# Fitting a helical minibinder to a HicB-like antitoxin

This site asks a binder to bury nonpolar side chains and exposed backbone while also accommodating carboxylates, which are costly to strip of water. It spans strands, loops and a helix of a HicB-like antitoxin domain protein from Chloroflexota. All structures and binding effects described here were computed, and none was measured in an experiment.

Target sequence: MDRMAVATGLKYPAIIDGELGGYGVIIPDIPGVCGAMGDTVDEALTNAEEVLKIFVELIEADGGVVPPPSDPATLELEPGEMIAYVPLRVTAPTA

Starting binder, 67 residues: MSLEELINFAKTMINMGEKRINRLKYLIESDGSREKELKPRLERYQKLFKEFLPFITRQILKKIANQ

Backbone model:
């Protein structure tokens, strides 16, 4: 299932961990994301989209530079971890 | 973002970060064979949580100062 059309083209690699009891999502390029969680992988990734959006808004409001997405091939996974993409903007613009 | 929205975001992130950290601690204590797998993950979440707190606190204080 497509979650939504990715309108902006920016996607951040994310590390997913977990199993029964819940999943967590970390976006290595955007520090400080401990609370993107869900009962399923899809739910955790949906929550990560909202968390990423808010962090980017806060960084930009401070006049900071949002780090660009890195190449997921450079990520070092621990056993039981998975990689996915989290889109920065989830829109279907009317114009 | 309003001050109220920022505080609610902070509270949500803190609650979930603590839950994730406590869950990982529990899993390691419950199943020692997973310690090698889970300890680096726990340490990563702990570091991120420690970095998040001063960041979000600064953002909230800036909003308060600008009222």
């Amino acid at each position: 299932m497509d979650r939504m059309a990715v309108a902006t083209g920016l996607k951040y690699p994310a590390i997913i961990d977990g199993e029964l009891g819940g999943y967590g999502v970390i976006i290595p390029d955007i520090p400080g994301v401990c609370g993107a969680m869900g009962d399923t992988v899809d739910e955790a990734l949906t929550n990560a989209e909202e968390v990423l959006k808010i962090f980017v808004e806060l960084i930009e409001a401070d006049g900071g530079v949002v780090p660009p997405p890195s190449d997921p091939a450079t990520l070092e996974l621990e056993p039981g971890e998975m990689i996915a993409y989290v889109p920065l903007r989830v829109t279907a613009p009317t114009a | 973002m309003s001050l109220e929205e920022l505080i609610n975001f902070a509270k949500t992130m803190i609650n979930m970060g603590e839950k994730r950290i406590n869950r990982l601690k529990y899993l390691i204590e419950s199943d020692g064979s997973r310690e090698k797998e889970l300890k680096p993950r726990l340490e990563r979440y702990q570091k991120l949580f420690k970095e998040f707190l001063p960041f979000i606190t600064r953002q909230i204080l800036k909003k308060i100062a600008n009222q």

The binder laid two helices across the site. Its Leu6, Phe9, Met13, Phe52 and Phe55 covered the target's helix, while its Arg20, Arg41, Arg44 and Tyr45 engaged the target's Asp17 or Glu81. Each step was compared with the baseline, the best design up to that point.

## 1. Gln59 to Glu

The binder's Gln59, on helix 2, grazed the target's Leu58 and Asp62. With Glu there, predicted binding was essentially unchanged, and the baseline stayed. The new carboxylate lay near the like charge of Asp62, apparently at little cost in so peripheral a position.

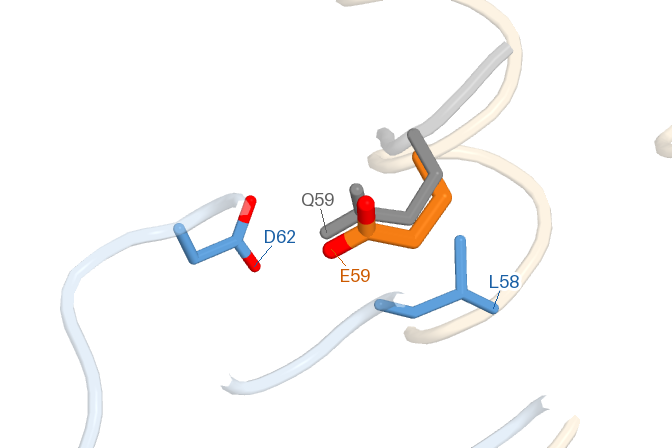
Gln59 to Glu near the target's Leu58 and Asp62, with the old side chain in gray, the new one in orange and target residues in blue. Each close-up shows one of several predicted models, with close polar atoms joined by dashes; the discussion ignores those that don't recur across predictions.

## 2. Arg23 to Trp

On helix 1, the binder's Arg23 had only glancing contact with the target's Leu20 and Gly21. The Trp variant ranked higher and became the baseline. Trp23 made no steady target contact, although the binder's Arg20 now packed against the target's Tyr23. Any benefit was probably indirect.

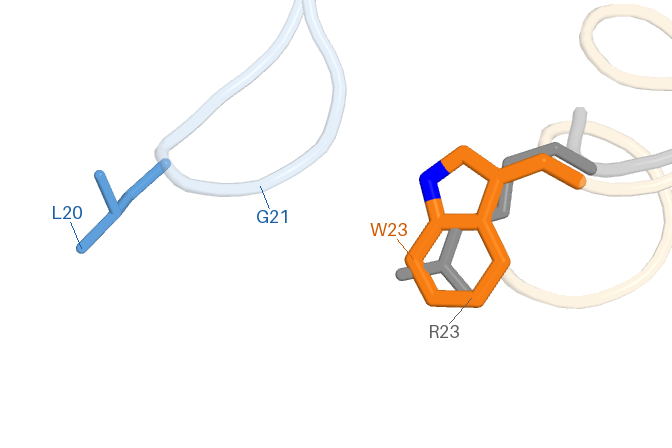
Arg23 to Trp, with the target's Leu20 and Gly21.

## 3. Glu51 to Asp and Phe52 to Tyr

In binder helix 2, Glu51 brushed the target's Pro31 and Gly32, and Phe52 rested on the target's Gly32 and Phe55. The double mutant was inferior by the score. Asp51 had no lasting contact, while Tyr52 kept the ring's partners and added Pro31. Burying a hydroxyl may have been costly, but neither mutation was tested alone.

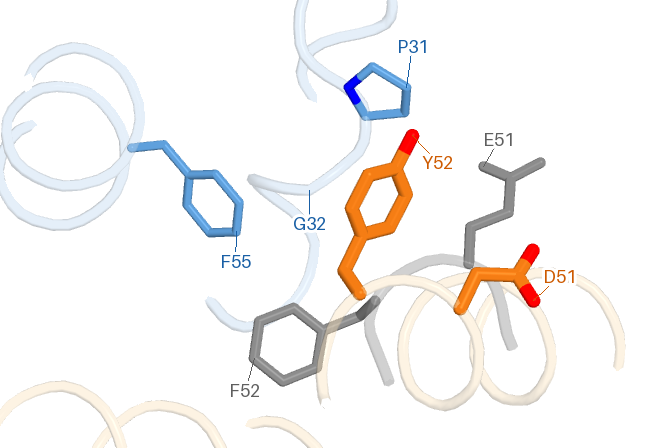
Phe52 to Tyr and Glu51 to Asp, with the target's Pro31, Gly32 and Phe55.

## 4. Leu6 to Lys

The binder's Leu6, early in helix 1, lay against the target's Leu58. Lys reduced predicted binding. It still reached Leu58, but a flexible, charged chain probably made a poorer partner for that nonpolar surface.

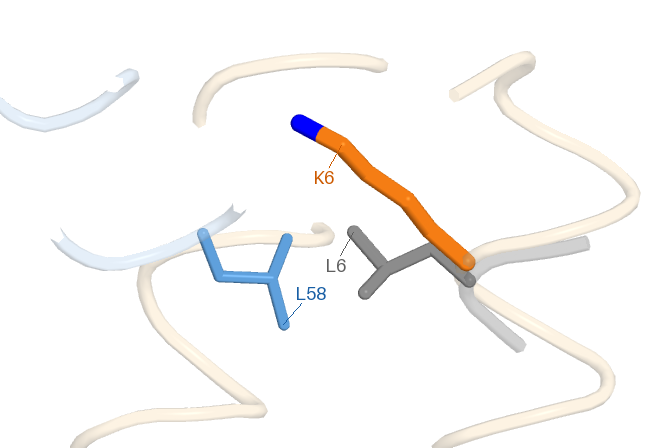
Leu6 to Lys beside the target's Leu58.

## 5. Phe52 to Gln

This step changed only the binder's Phe52, which covered the target's Gly32 and Phe55. The design ranked lower. Gln52 hydrogen-bonded to the Gly32 backbone but no longer touched Phe55, suggesting that a polar bond could not repay the lost aromatic packing.

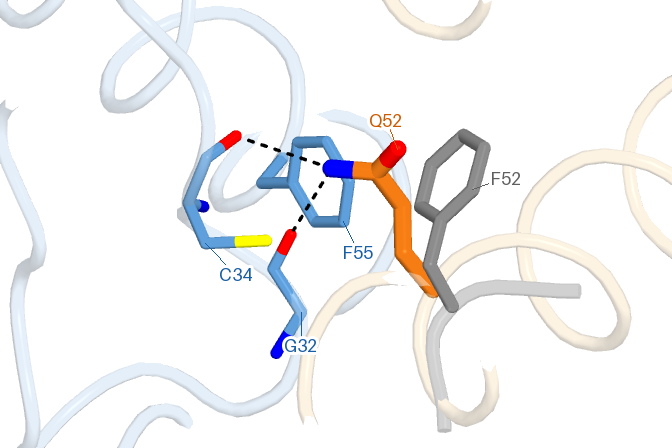
Phe52 to Gln, with the target's Gly32, Cys34 and Phe55.

## 6. Leu6 to Gln

A neutral amide replaced the binder's Leu6, the partner of the target's Leu58. Predicted binding was reduced. Gln6 scarcely reached Leu58, and the binder's Phe55 lost contact with it too. Together with Lys, this pointed to a need for nonpolar character at position 6.

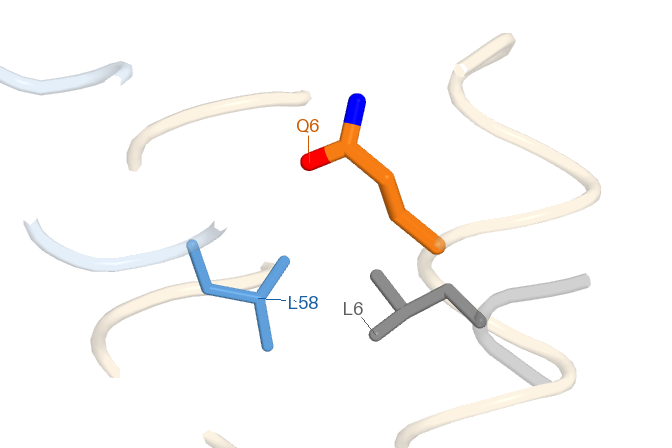
Leu6 to Gln beside the target's Leu58.

## 7. Met16 to Tyr

From helix 1, the binder's Met16 packed on Gly35 and Met37 of a target strand. Tyr proved inferior by the score. The ring lay on the target's Ala36 and Met37, and the binder's Arg20 lost its hydrogen bond to the target's Asp17 backbone. The rigid ring may have disturbed that neighboring interaction.

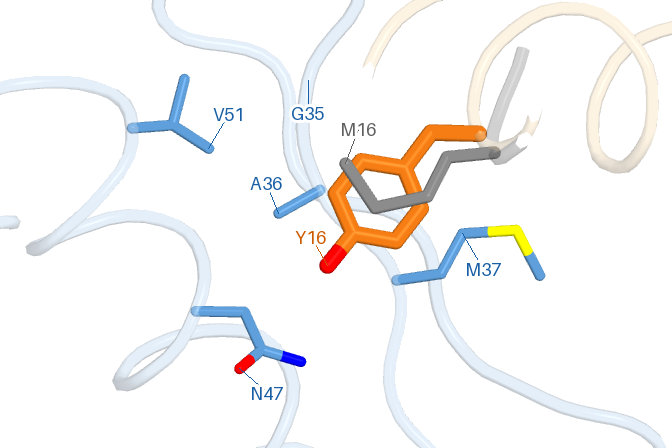
Met16 to Tyr, with the target's Gly35, Ala36, Met37, Asn47 and Val51.

## 8. Arg20 to Tyr and Arg58 to Gln

The binder's Arg20 formed a salt bridge with the target's Asp17, hydrogen-bonded to the backbone of Asp17 and Gly22, and packed on Tyr23 and Met37. On helix 2, the binder's Arg58 paired with the target's Asp62. The double mutant ranked about level with the baseline, which was retained.

Gln58 made no steady contact. Tyr20 hydrogen-bonded to Asp17 and covered the target's Gly22, Tyr23, Gly24 and Met37, while the binder's Arg41 gained a salt bridge to Asp17. These contacts may have offset the losses.

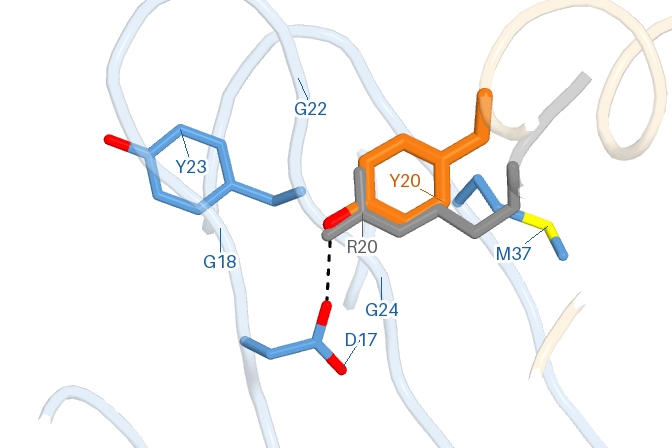
Arg20 to Tyr, with the target's Asp17, Gly18, Gly22, Tyr23, Gly24 and Met37.

## 9. Arg41 to Phe and Arg44 to Lys

On binder helix 2, Arg41 packed on the target's Asp17 and hydrogen-bonded to the Pro79 backbone. The binder's Arg44 touched the target's Ile26, bonded to the Glu76 backbone and paired with Glu81. Predicted binding improved, and both mutations entered the baseline.

Phe41 lay against Asp17 and Glu81, and Lys44 formed salt bridges with both. A ring sheltering these ion pairs could have strengthened them, although the contribution of each mutation was not isolated.

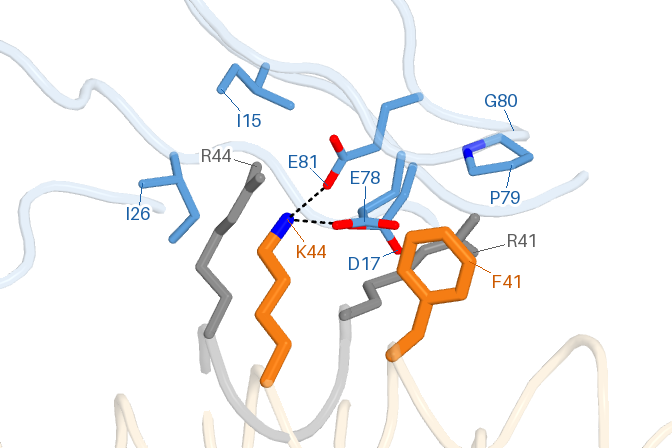
Arg41 to Phe and Arg44 to Lys, with the target's Ile15, Asp17, Ile26 and Glu78 to Glu81.

## 10. Arg20 to Met

Met replaced the binder's Arg20, which paired with the target's Asp17, bonded to the Asp17 and Gly22 backbone, and touched Tyr23 and Gly24. The variant ranked far lower and could not be placed on the target with confidence. Unlike Arg or Tyr, Met has no side-chain hydrogen-bond donor for Asp17, a plausible reason for the drop.

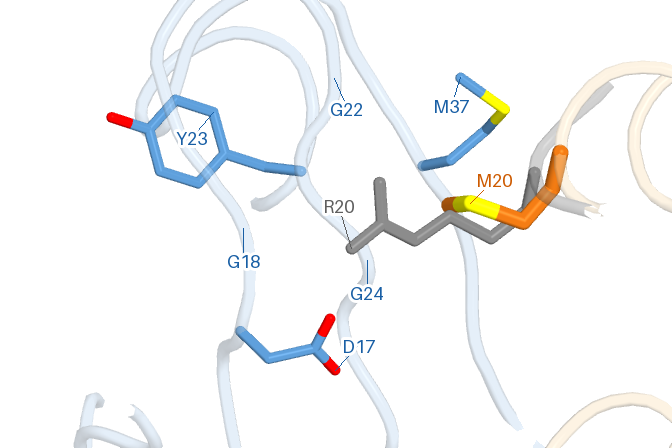
Arg20 to Met, laid onto the earlier design's pose, with the target's Asp17, Gly18, Gly22, Tyr23, Gly24 and Met37.

## 11. Arg34 to Glu and Phe41 to Arg

The binder's Arg34, on helix 2, formed a salt bridge with the target's Glu19, while its Phe41 lay on the target's Asp17 and Glu81. Predicted binding was greatly reduced. Glu34 found no steady partner, and Arg41 resumed its contacts with Asp17 and the Pro79 backbone. The charge reversal, the loss of the ring or both could have been responsible.

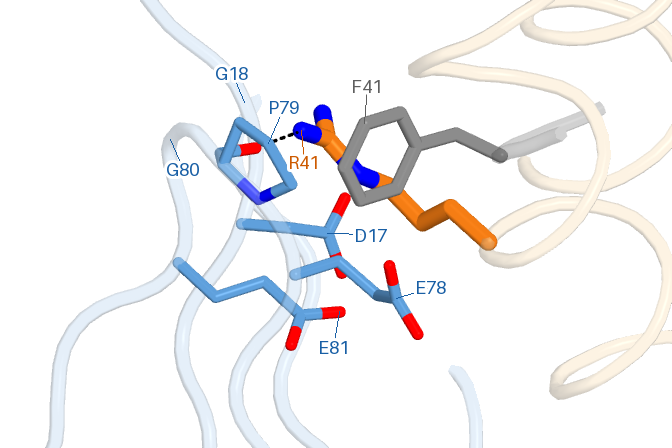
Phe41 to Arg, with the target's Asp17, Gly18 and Glu78 to Glu81.

## 12. Gly17 to Tyr

The binder's Gly17, in helix 1, had no steady contact with the target. The Tyr variant was superior by the score and was carried forward. Tyr17 packed on the target's Val33 and hydrogen-bonded to its backbone. It probably filled unused space, and replacing glycine may also have steadied the helix.

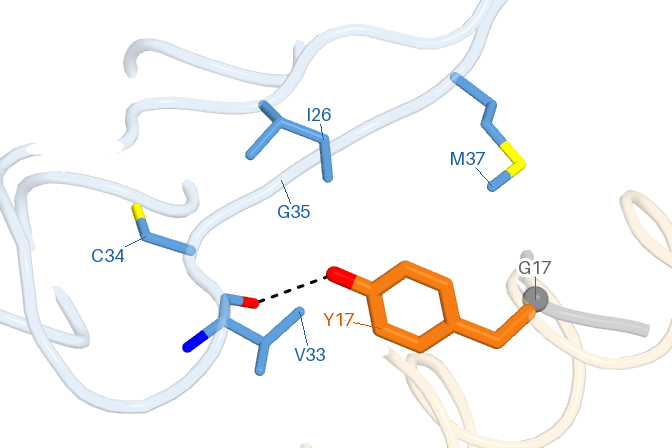
Gly17 to Tyr, with the target's Ile26, Val33, Cys34, Gly35 and Met37.

## 13. Leu48 to Gly

From helix 2, the binder's Leu48 sat on the target's Ile26 and Val33. Removing its side chain reduced predicted binding. Gly48 merely skimmed the target's Gly32, and the binder's Tyr17 and Phe52 both lost Val33, as though Leu had held a hydrophobic cluster together.

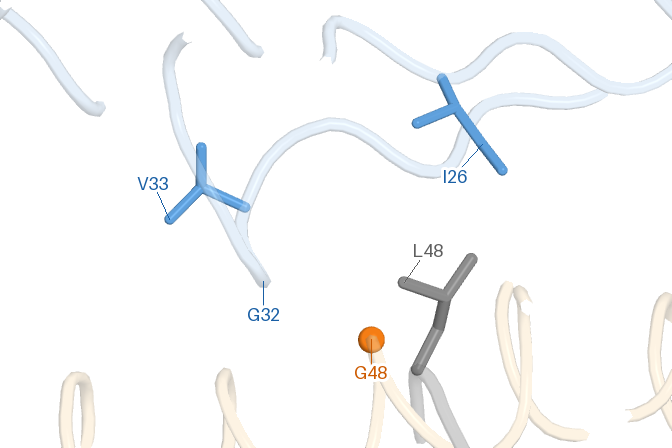
Leu48 to Gly, with the target's Ile26, Gly32 and Val33.

## 14. Leu48 to Trp and Phe55 to Gln

The binder's Leu48 touched the target's Ile26 and Val33, and the binder's Phe55 touched the target's Gly32 and Phe55. With both replaced, the design ranked much lower. Trp48 kept its partners, but Gln55 retained only Gly32, and the binder's Lys44 lost its salt bridge to the target's Asp17. Crowding or lost aromatic packing could each have contributed.

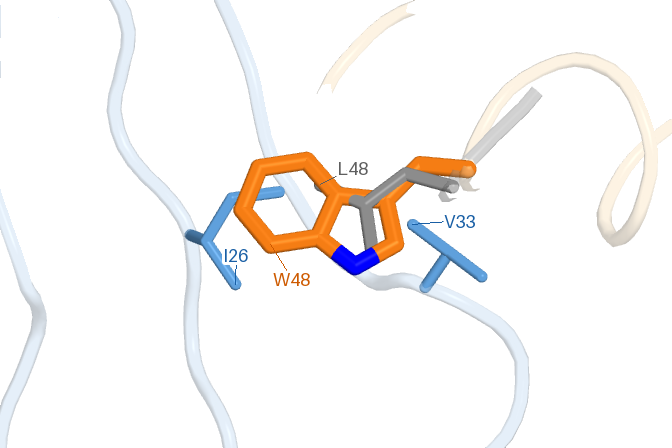
Leu48 to Trp, with the target's Ile26 and Val33.

## 15. Lys19 to Arg

The binder's Lys19, on helix 1, had no persistent target contact in this baseline. Arg was inferior by the score. It made no steady contact either, so the contacts left the result unexplained.

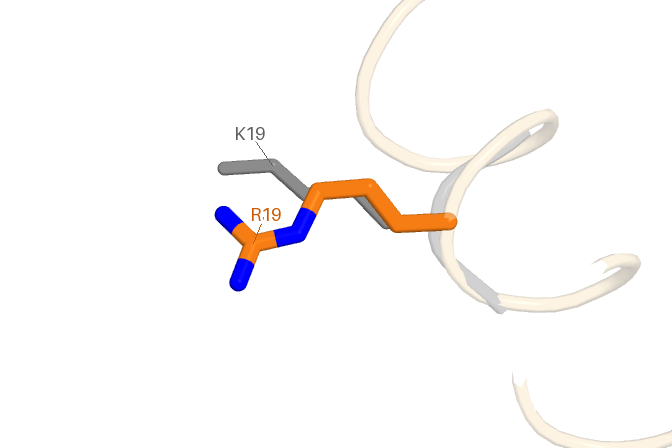
Lys19 to Arg, with no target residue close enough to be drawn.

## 16. Met16 to Gln and Lys44 to Phe

The binder's Met16 covered the target's Gly35, Ala36 and Met37, while its Lys44 bridged the target's Asp17 and Glu81. Predicted binding was sharply reduced. Gln16 held only Met37, and Phe44 packed on the target's Ile26 with no salt bridges. Both packing and charge pairing had been lost, so the cause was ambiguous.

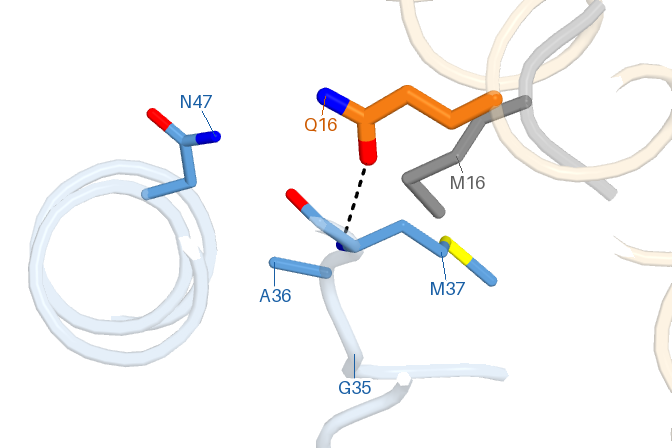
Met16 to Gln, with the target's Gly35, Ala36, Met37 and Asn47.

## 17. Lys44 to Phe

Here the binder's Lys44, paired with the target's Asp17 and Glu81, was mutated alone. The variant ranked far lower. Phe44 again reached the target's Ile26 but could not balance the carboxylates, which probably needed a cation here. This mutation was enough for a large loss, leaving the effect of Gln16 unknown.

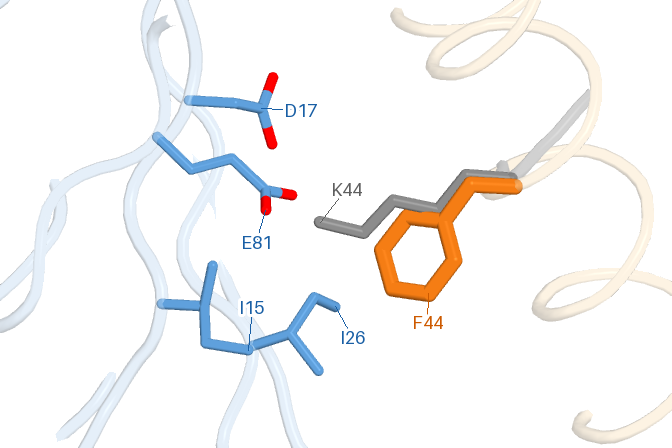
Lys44 to Phe, with the target's Ile15, Asp17, Ile26 and Glu81.

## 18. Ile7 to Leu

The binder's Ile7, in helix 1, made no steady contact with the target. Leu left predicted binding about the same, and the baseline stood. It too stayed clear of the target, consistent with a conservative exchange outside the interface.

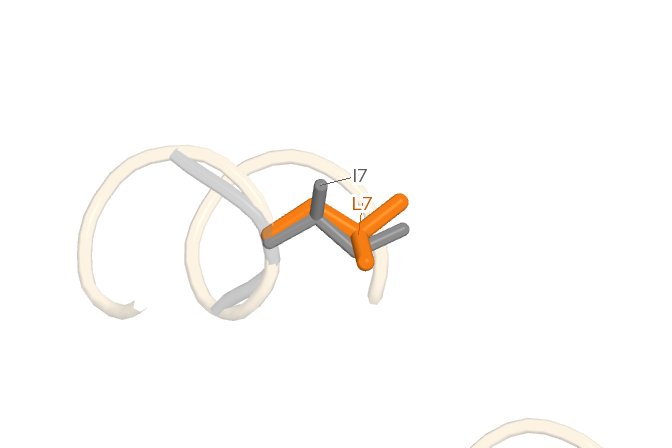
Ile7 to Leu, with no target residue near enough to be shown.

## 19. Leu48 to Trp

Trp alone replaced the binder's Leu48, which lay on the target's Ile26 and Val33. The result was markedly inferior by the score. Trp48 touched the same residues, but the binder's Lys44, Tyr45 and Phe52 lost the target's Asp17, Ile26 and Val33, respectively. The indole seemed too large where Gly had been too small.

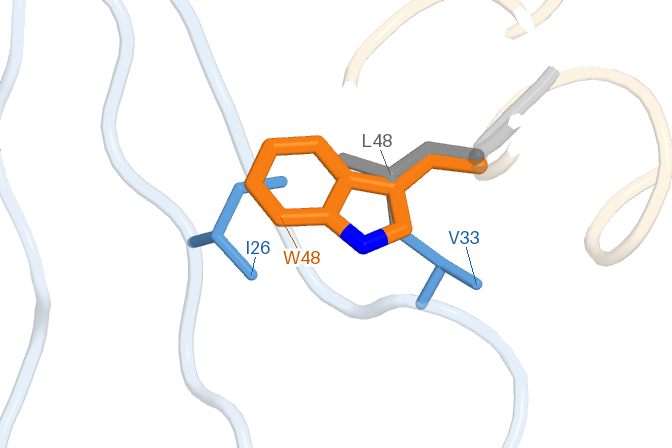
Leu48 to Trp as a single mutation, with the target's Ile26 and Val33.

## What the predictions favor

The best design came from step 12 and carried Gly17 to Tyr, Arg23 to Trp, Arg41 to Phe and Arg44 to Lys. It ranked far higher than the start, with a confidently modelled interface.

Final binder: MSLEELINFAKTMINMYEKRINWLKYLIESDGSREKELKPFLEKYQKLFKEFLPFITRQILKKIANQ

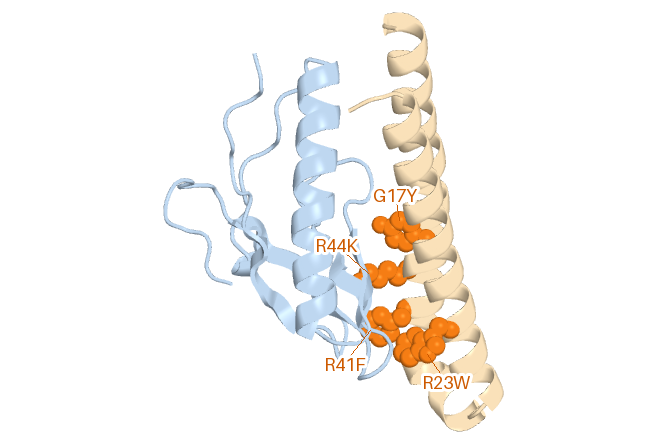
The final complex, with the target in pale blue, the binder in pale orange and side chains that differ from the start as orange spheres.

Around the target's Asp17 and Glu81, the predictions favored polar partners: a hydrogen-bond donor at binder position 20, where Arg was retained, and a cation at 44, best as Lys alongside Phe41. The binder's Tyr45 also bonded to Asp17, and its Arg34 paired with the target's Glu19.

Elsewhere they favored fitted, largely nonpolar side chains. The binder's Leu48 and Tyr17 suited the target's Val33 region, and its Met16 suited the strand at Gly35 to Met37. Over the target's helix, the binder's Leu6 and Phe52 were preferred, supported by Phe9, Met13 and Phe55, none of which was varied alone. Trp23 was favored without a clear contact explanation.

The models argued against polar replacements at binder positions 6 and 52, Tyr at 16, Arg at 19, and either a void or a bulky ring at 48. Above all, they disfavored overfilling that last position or putting purely nonpolar side chains at 20 or 44, facing the target's carboxylates.